Mutating a nanobody against a Micrococcales DUF4365 protein

The starting design is a 122-residue nanobody (VHH) that lies against a DUF4365 domain-containing protein from Micrococcales, using its framework as well as its CDRs. All structures and binding outcomes here are computational predictions, not assay results.

Target: MELYYFPMTGGAPTVLRGSPERGFNLMEQFQVGYINAIAAAAGCNIAGTPSIDEGIDLLLSHRSDQHVQTGAAYLELQLKSTTQFADLDTDYVSSNMRADRYREFISTNPSMDRIVVIMSLPSDPSEWLEATHDQLALRHCCYWVNLRGANSSTAERPTFRAQKTSIFDDVALCGIMQRIGQGGHP

Starting binder: EVQLQASGGGFVQPGGSLRLSCAASGSIDDDFRVGWFRQAPGKEREFVSAILSSRTGRSYYADSVKGRFTISRDNSKNTVYLQMNSLRAEDTATYYCAPFTGTFPEENEDYWGQGTQVTVSS

Co-folded model of the target and the binder:
Amino acid sequence: MELYYFPMTGGAPTVLRGSPERGFNLMEQFQVGYINAIAAAAGCNIAGTPSIDEGIDLLLSHRSDQHVQTGAAYLELQLKSTTQFADLDTDYVSSNMRADRYREFISTNPSMDRIVVIMSLPSDPSEWLEATHDQLALRHCCYWVNLRGANSSTAERPTFRAQKTSIFDDVALCGIMQRIGQGGHP
Amino acid sequence: EVQLQASGGGFVQPGGSLRLSCAASGSIDDDFRVGWFRQAPGKEREFVSAILSSRTGRSYYADSVKGRFTISRDNSKNTVYLQMNSLRAEDTATYYCAPFTGTFPEENEDYWGQGTQVTVSS
Repeated sequence: MELYYFPMTGGAPTVLRGSPERGFNLMEQFQVGYINAIAAAAGCNIAGTPSIDEGIDLLLSHRSDQHVQTGAAYLELQLKSTTQFADLDTDYVSSNMRADRYREFISTNPSMDRIVVIMSLPSDPSEWLEATHDQLALRHCCYWVNLRGANSSTAERPTFRAQKTSIFDDVALCGIMQRIGQGGHP
Repeated sequence: EVQLQASGGGFVQPGGSLRLSCAASGSIDDDFRVGWFRQAPGKEREFVSAILSSRTGRSYYADSVKGRFTISRDNSKNTVYLQMNSLRAEDTATYYCAPFTGTFPEENEDYWGQGTQVTVSS
């Protein structure tokens, strides 16, 4: 009788993962999936995406009759991902961006609210998620930071940090959008 | 304070093109942001496109218009444009431009102004 699954090597079945074409960034794709789930749970729409393919940016909207006025609140997200912090016992994650984007994010002239969301994930995709019939676990987490008023930099790609206490989930997103809707900031 | 006036609407057949203008009352700098919105009869006002920086060209598009519409600005004329190509019947709406800020009141007619009508029909 033949078996219906892959040949065993060392006891566990071998999982054959794909190798996408060059230039494809699976980490960014994974993070976008995570962000879409968070946005949906928070009642946010993806209002727009950029014409220029310079990293992953999203424009989110949150509509409520409980904002200061009935209407929509908008938030620009800059998405970043890193594998450097999956195994570190630190209280932060860090990333970097181009100097011209960094200057936009640190501005105290609040023409629109912006945050950075950094996802920490393992370098091996086999560790990115685990599914059971009860839940889907994604490893490890997204963290957010508002860079408004941060120090300027002369680097070509300034670095910045998000605290691991600033978890980006649906509750955090609801709070951010409520603050914007009340005339505040993230 | 800069005030914005939308114009350039009209009647056009499906597949046609139209360019809307959003004229500013004064000088606009590279970080002044403009958004285009539209409202069809019986529907809520919806986001169409925004230009956030003339320096970097950063702009956003709703999925329904991406690839067909292009937002641009000419600071020498203090004007933002929305070039609309491959127009469809569902693009029929009153189009509004406004400073693109963190919040947008849906019921404040003074904020939105009169807009400019675009009608796409045979």

Numbering is sequential along each chain, not by an antibody scheme. The binder's F37, F47, Y60 and F100 cover the target's strands around L59 and Y74. CDR3 pairs its backbone with target A72 and Y74, CDR2 reaches a patch of mixed charge, and CDR1 meets the loop carrying target S111. Each variant is compared with the parent sequence, meaning the best design so far, and every mutation is in the binder.

R33K changes a CDR1 arginine that rests against and hydrogen-bonds to target S111, close to the like charge of target R114. Following this mutation, the complex shows about the same predicted binding. Lysine keeps a hydrogen bond to S111 and touches target M112, but still puts a positive charge beside R114, so it probably offers much the same compromise.

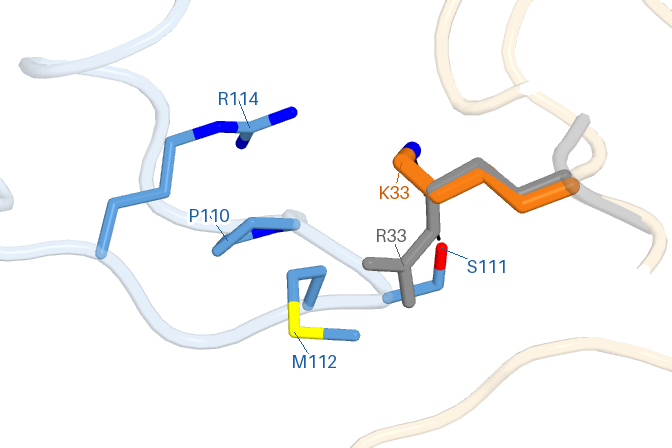
R33K with target P110, S111, M112 and R114, showing the old side chain in gray, the new one in orange and the target's residues in blue. Throughout, dashed lines are the polar contacts of just the one model drawn; some don't hold up in repeat predictions, and the text doesn't count them.

D31E lengthens a CDR1 aspartate that has no lasting contact with the target. When it is introduced into the parent sequence, modelled binding is essentially unchanged. The glutamate only grazes target S111, so the extra reach apparently finds nothing useful.

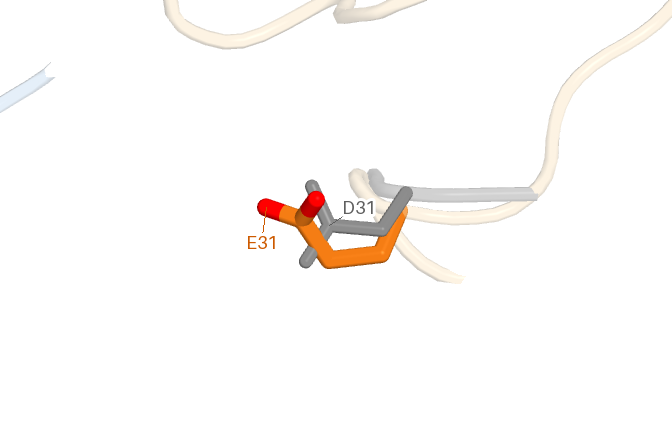
D31E, with no target residue close enough to be drawn.

S53N replaces a CDR2 serine that just brushes E104 in a target helix. The calculations indicate that it is roughly neutral toward complex formation. Asparagine makes the same marginal contact, which suggests that either small polar side chain will do.

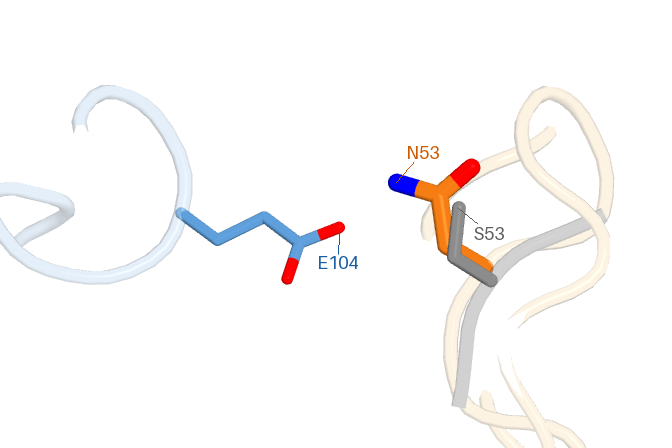
S53N beside target E104.

R58V swaps out a CDR2 arginine that forms salt bridges with target E54 and D57, lies against target R101 and is also near target R98. If it is engineered into this binder, the target is predicted to find it a far looser partner. The variant has no reliable docked arrangement, so its contacts can't be read. A short, branched hydrocarbon cannot replace those salt bridges, which is a plausible cause.

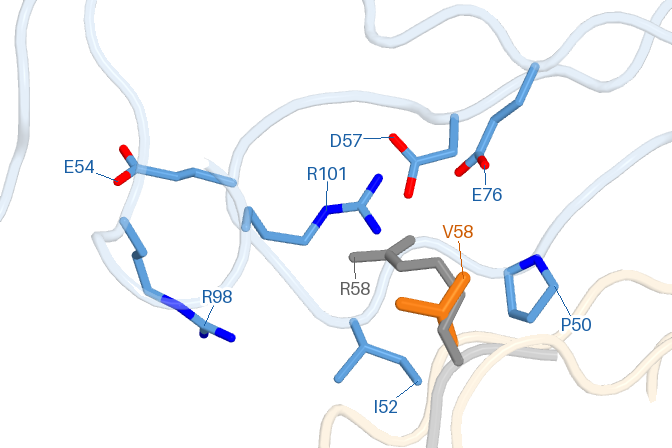
R58V among target residues including E54, D57, E76, R98 and R101.

E106L changes a CDR3 glutamate that salt-bridges target R63, lies against R63 and target G71, and shares a backbone hydrogen bond with target T70. My reading of the prediction is that it strengthens binding, and it joins the parent sequence. Leucine gives up the polar bonds but stays against R63 and G71, perhaps because covering the arginine's hydrocarbon stem is cheaper without a carboxylate to desolvate. Contacts gained elsewhere may contribute: the backbone of binder L52 bonds to target R114, binder T56 meets target D100, and binder Y60 meets target G48.

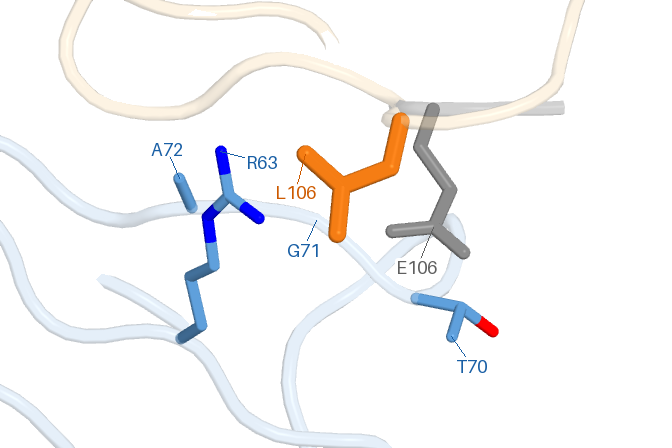
E106L with target R63, T70, G71 and A72.

R58D reverses the charge of the arginine, which now bridges to target D57 and still leans on target R101. The computed verdict on this CDR2 mutation is much weaker binding. Aspartate holds no lasting contact, and the binder loses the bonds from its L52 to target R114 and its G102 to target S111, along with the contact of its P105 with target Q69. Nearby target arginines might seem to invite an acid, but aspartate is probably too short to use them and may be repelled by the target's own acids.

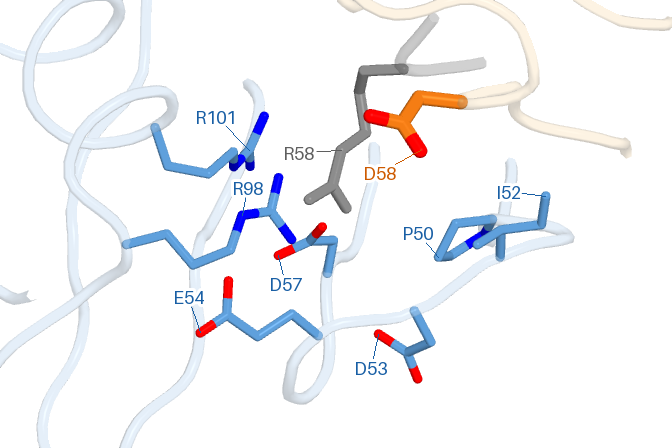
R58D among target residues including D53, E54, D57, R98 and R101.

S59G removes a CDR2 side chain at a position that, in this parent, only skims target T49, P50 and S51. Following the mutation, the modelled complex shows impaired binding. Glycine skims the same residues, while the distant bond between binder G102 and target S111 disappears. The local contacts don't explain the result, though added flexibility between binder R58 and Y60 could.

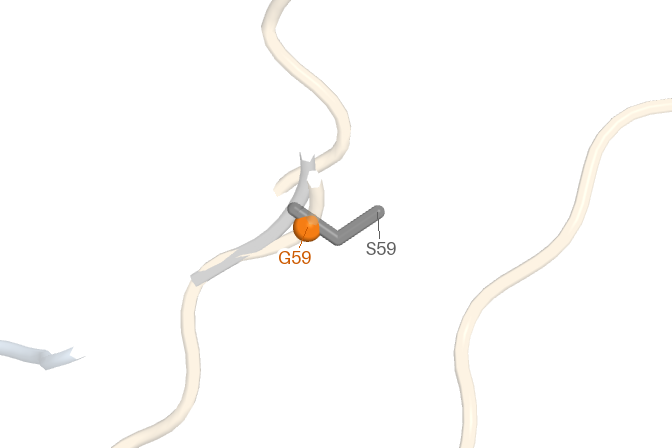
S59G, with no target residue near enough to be drawn.

F104W enlarges a CDR3 ring that rests on target Y74, at a position whose backbone pairs with target A72. When it goes into the parent sequence, predicted binding is greatly weakened. No dependable placement of the binder emerges, so I can only infer that the indole is too bulky to sit on Y74 while the backbone stays paired.

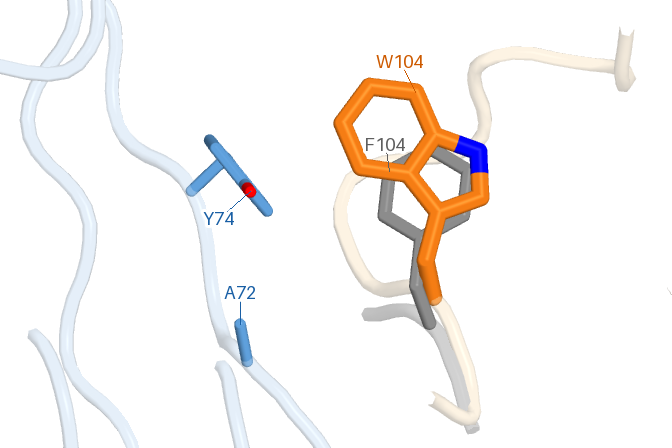
F104W with target A72 and Y74.

R58L puts leucine in place of the arginine that pairs with target D57 and lies along target R101. The calculations indicate that it disfavors complex formation. Leucine makes only glancing contact with target P50, I52, E76 and R101. Binder S59 gains a backbone bond to target S51, but binder L52 and T56 lose their holds on target R114 and D100, respectively. The loss is smaller than with valine or aspartate, yet all three suggest that this site wants length and positive charge together.

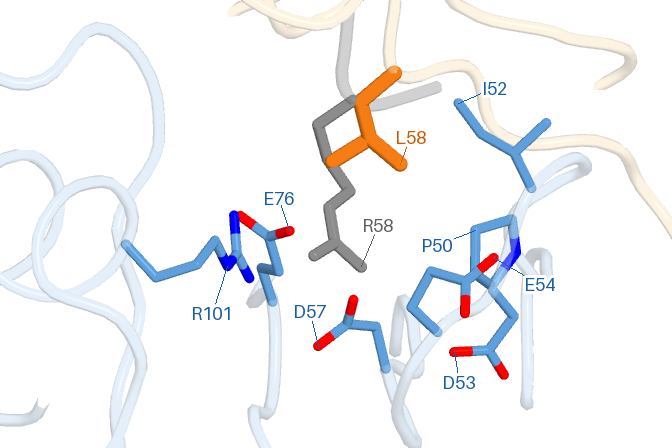
R58L among target residues including P50, I52, D57, E76 and R101.

L52N makes a CDR2 leucine polar. Its backbone bonds to target R114, and in the starting design it also lies against target M112. With this mutation built in, the target is expected to find the binder a much looser partner. Asparagine keeps no stable contact, and new bonds from binder D31 to target S111 and R114 don't compensate. Leucine's nonpolar bulk likely helps seat CDR2 beside M112.

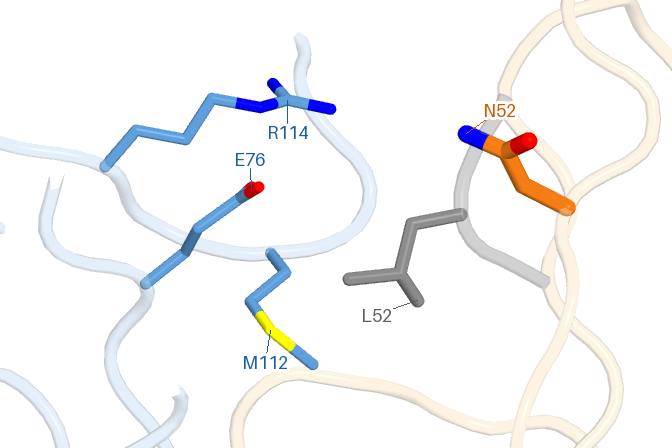
L52N with target E76, M112 and R114.

T103L changes a CDR3 threonine in light contact with target V68, A72, A73, I180 and G181. Going by the prediction, it weakens binding severely. The model cannot place this variant with any certainty. The position lies between binder G102 and F104, both paired with the target's backbone, so a larger side chain may push that segment out of register.

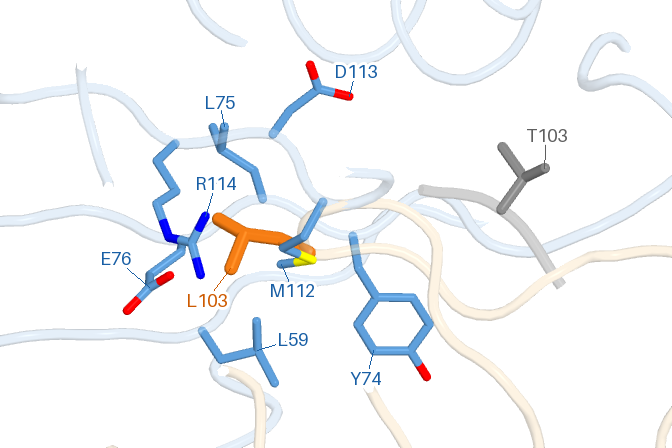
T103L laid onto the earlier design's pose, with target residues including L59, Y74, E76 and M112.

T56Y replaces a CDR2 threonine that sits against target D100 and hydrogen-bonds to target E104. For this helix-facing mutation, the prediction is much weaker binding. Tyrosine still touches D100 but drops the E104 bond, and the links from binder L52 to target R114 and binder G102 to target S111 go too. The ring probably carries its hydroxyl too far out and shifts the binder.

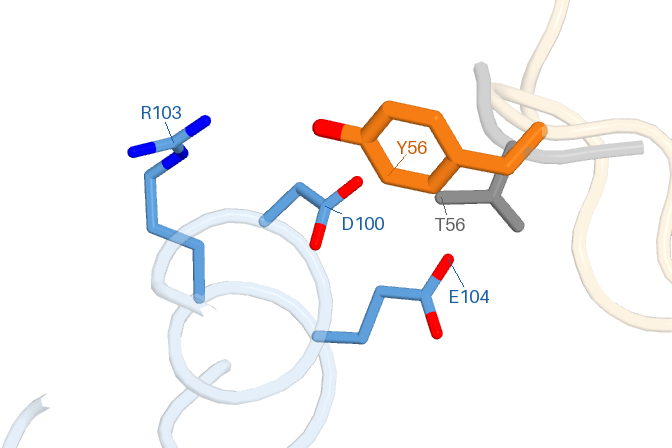
T56Y with target D100, R103 and E104.

G102S adds a side chain to a CDR3 glycine whose backbone pairs with target Y74 and S111. Following this mutation, the complex shows improved predicted binding, and it is carried forward with E106L. Serine keeps the Y74 pairing and hydrogen-bonds to the backbone of target S111 and D113, as well as to the D113 side chain. A small hydroxyl seems to satisfy polar groups that glycine cannot reach, and serine may also stiffen the loop.

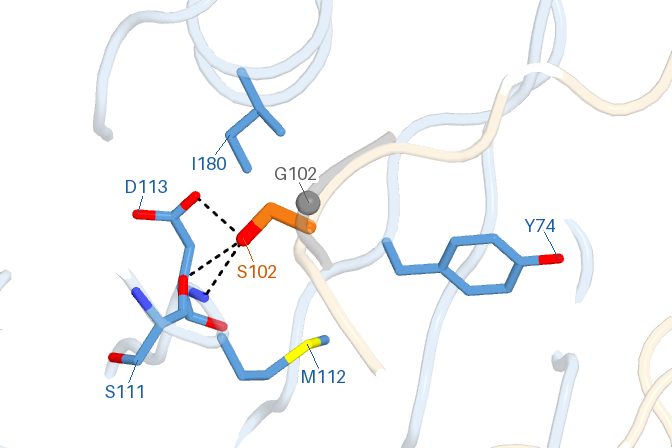
G102S with target Y74, S111, M112, D113 and I180.

E107D shortens a CDR3 glutamate that only grazes target T70. When it is introduced into the parent sequence, computed binding stays about where it was. Aspartate grazes T70 too, as one might expect at the rim of an interface, where length matters little.

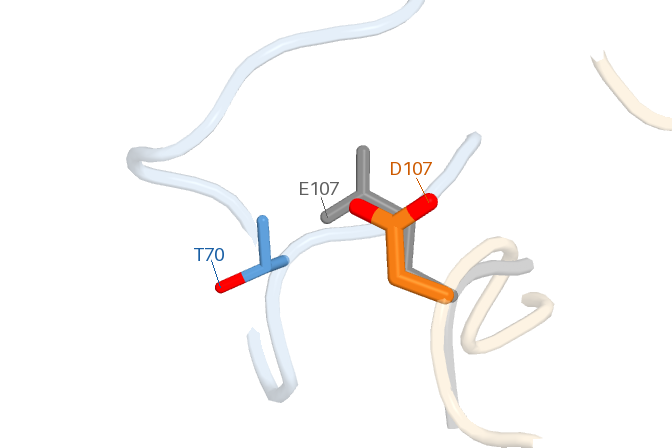
E107D beside target T70.

F104M exchanges the ring lying on target Y74 for a flexible chain, at the position paired with target A72. The calculations indicate that it is about neutral toward complex formation. Methionine preserves both interactions. Elsewhere, binder T103 and L106 gain interactions with target I180 and T70, while binder L52, R58 and Y60 lose some of theirs. Set beside tryptophan, this suggests that nonpolar character and fit count for more here than aromaticity.

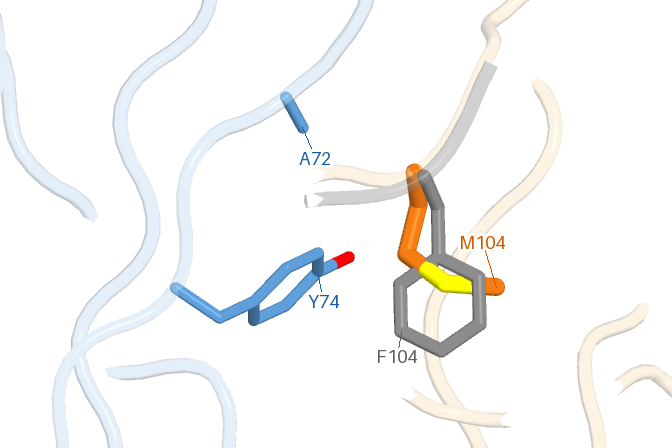
F104M with target A72 and Y74.

P105Y replaces a CDR3 proline that brushes the target loop at Q69, T70 and G71. If it is engineered in, the target is predicted to find the binder a looser partner. Tyrosine settles against Q69, and binder S102 and T103 gain hydrogen bonds to the target's backbone. However, T103 loses its close fit against target A73 and I180, and binder R58 loses a bond to target E54. Proline's contribution may be the shape it gives CDR3.

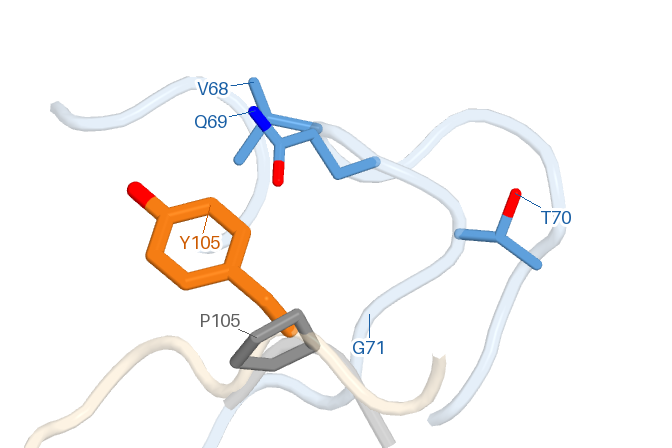
P105Y with target V68, Q69, T70 and G71.

R33Y changes the CDR1 arginine, which in this parent simply rests against target S111. My reading of the model is that it strengthens binding, and it is kept. Tyrosine lies against target S111 and M112 and hydrogen-bonds to target N109 and R114. Binder D31 also engages N109, binder R58 trades target E54 and D57 for a salt bridge with target E76, and binder T103 eases off target A73. Unlike arginine or lysine, tyrosine brings no positive charge toward R114, which likely helps alongside the ring's packing.

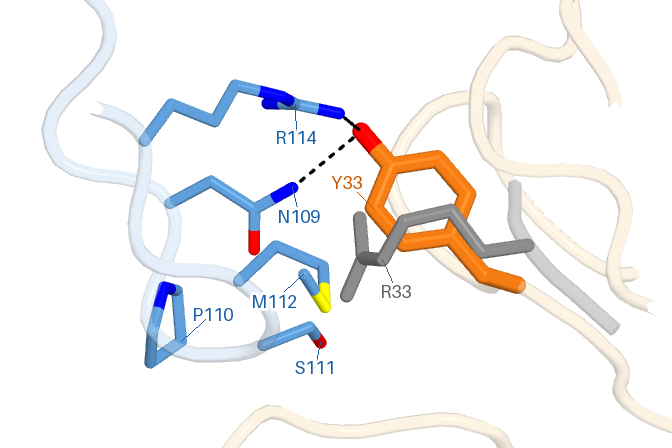
R33Y with target N109, P110, S111, M112 and R114.

The best design overall is R33Y/G102S/E106L. It is predicted to bind far better than the starting design, and its interface is modelled with confidence.

Final binder: EVQLQASGGGFVQPGGSLRLSCAASGSIDDDFYVGWFRQAPGKEREFVSAILSSRTGRSYYADSVKGRFTISRDNSKNTVYLQMNSLRAEDTATYYCAPFTSTFPLENEDYWGQGTQVTVSS

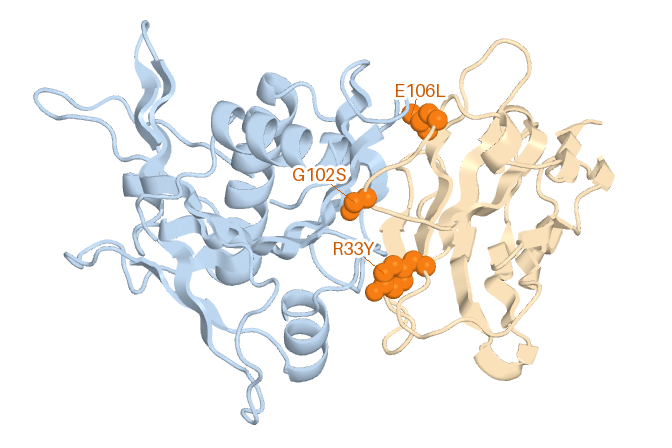
The whole final complex, with the target in pale blue, the binder in pale orange and the side chains that differ from the start as orange spheres.

The predictions favor a binder that covers target L59 and Y74 with nonpolar side chains. The binder's F37, F47, Y60 and F100 do this, although no variant tests them, and its position 104 accepts phenylalanine or methionine. Around that core, they favor tyrosine at binder position 33 for the target loop around S111, serine at 102 to bond with target D113, and leucine at 106 against target R63. In CDR2 they favor keeping nonpolar L52, small polar T56 and S59, and a long, positive R58 to reach the target's acids.

In the binder, the predictions argue against extra bulk at 56, 103 and 104, asparagine at 52, glycine at 59, tyrosine in place of P105, and aliphatic or acidic residues at 58. Conservative swaps at 31, 53 and 107 make little computed difference. Light contact alone doesn't mark a position as free to change, though: binder S59, T103 and P105 can appear to touch very little, yet the mutation tried at each lowers predicted binding.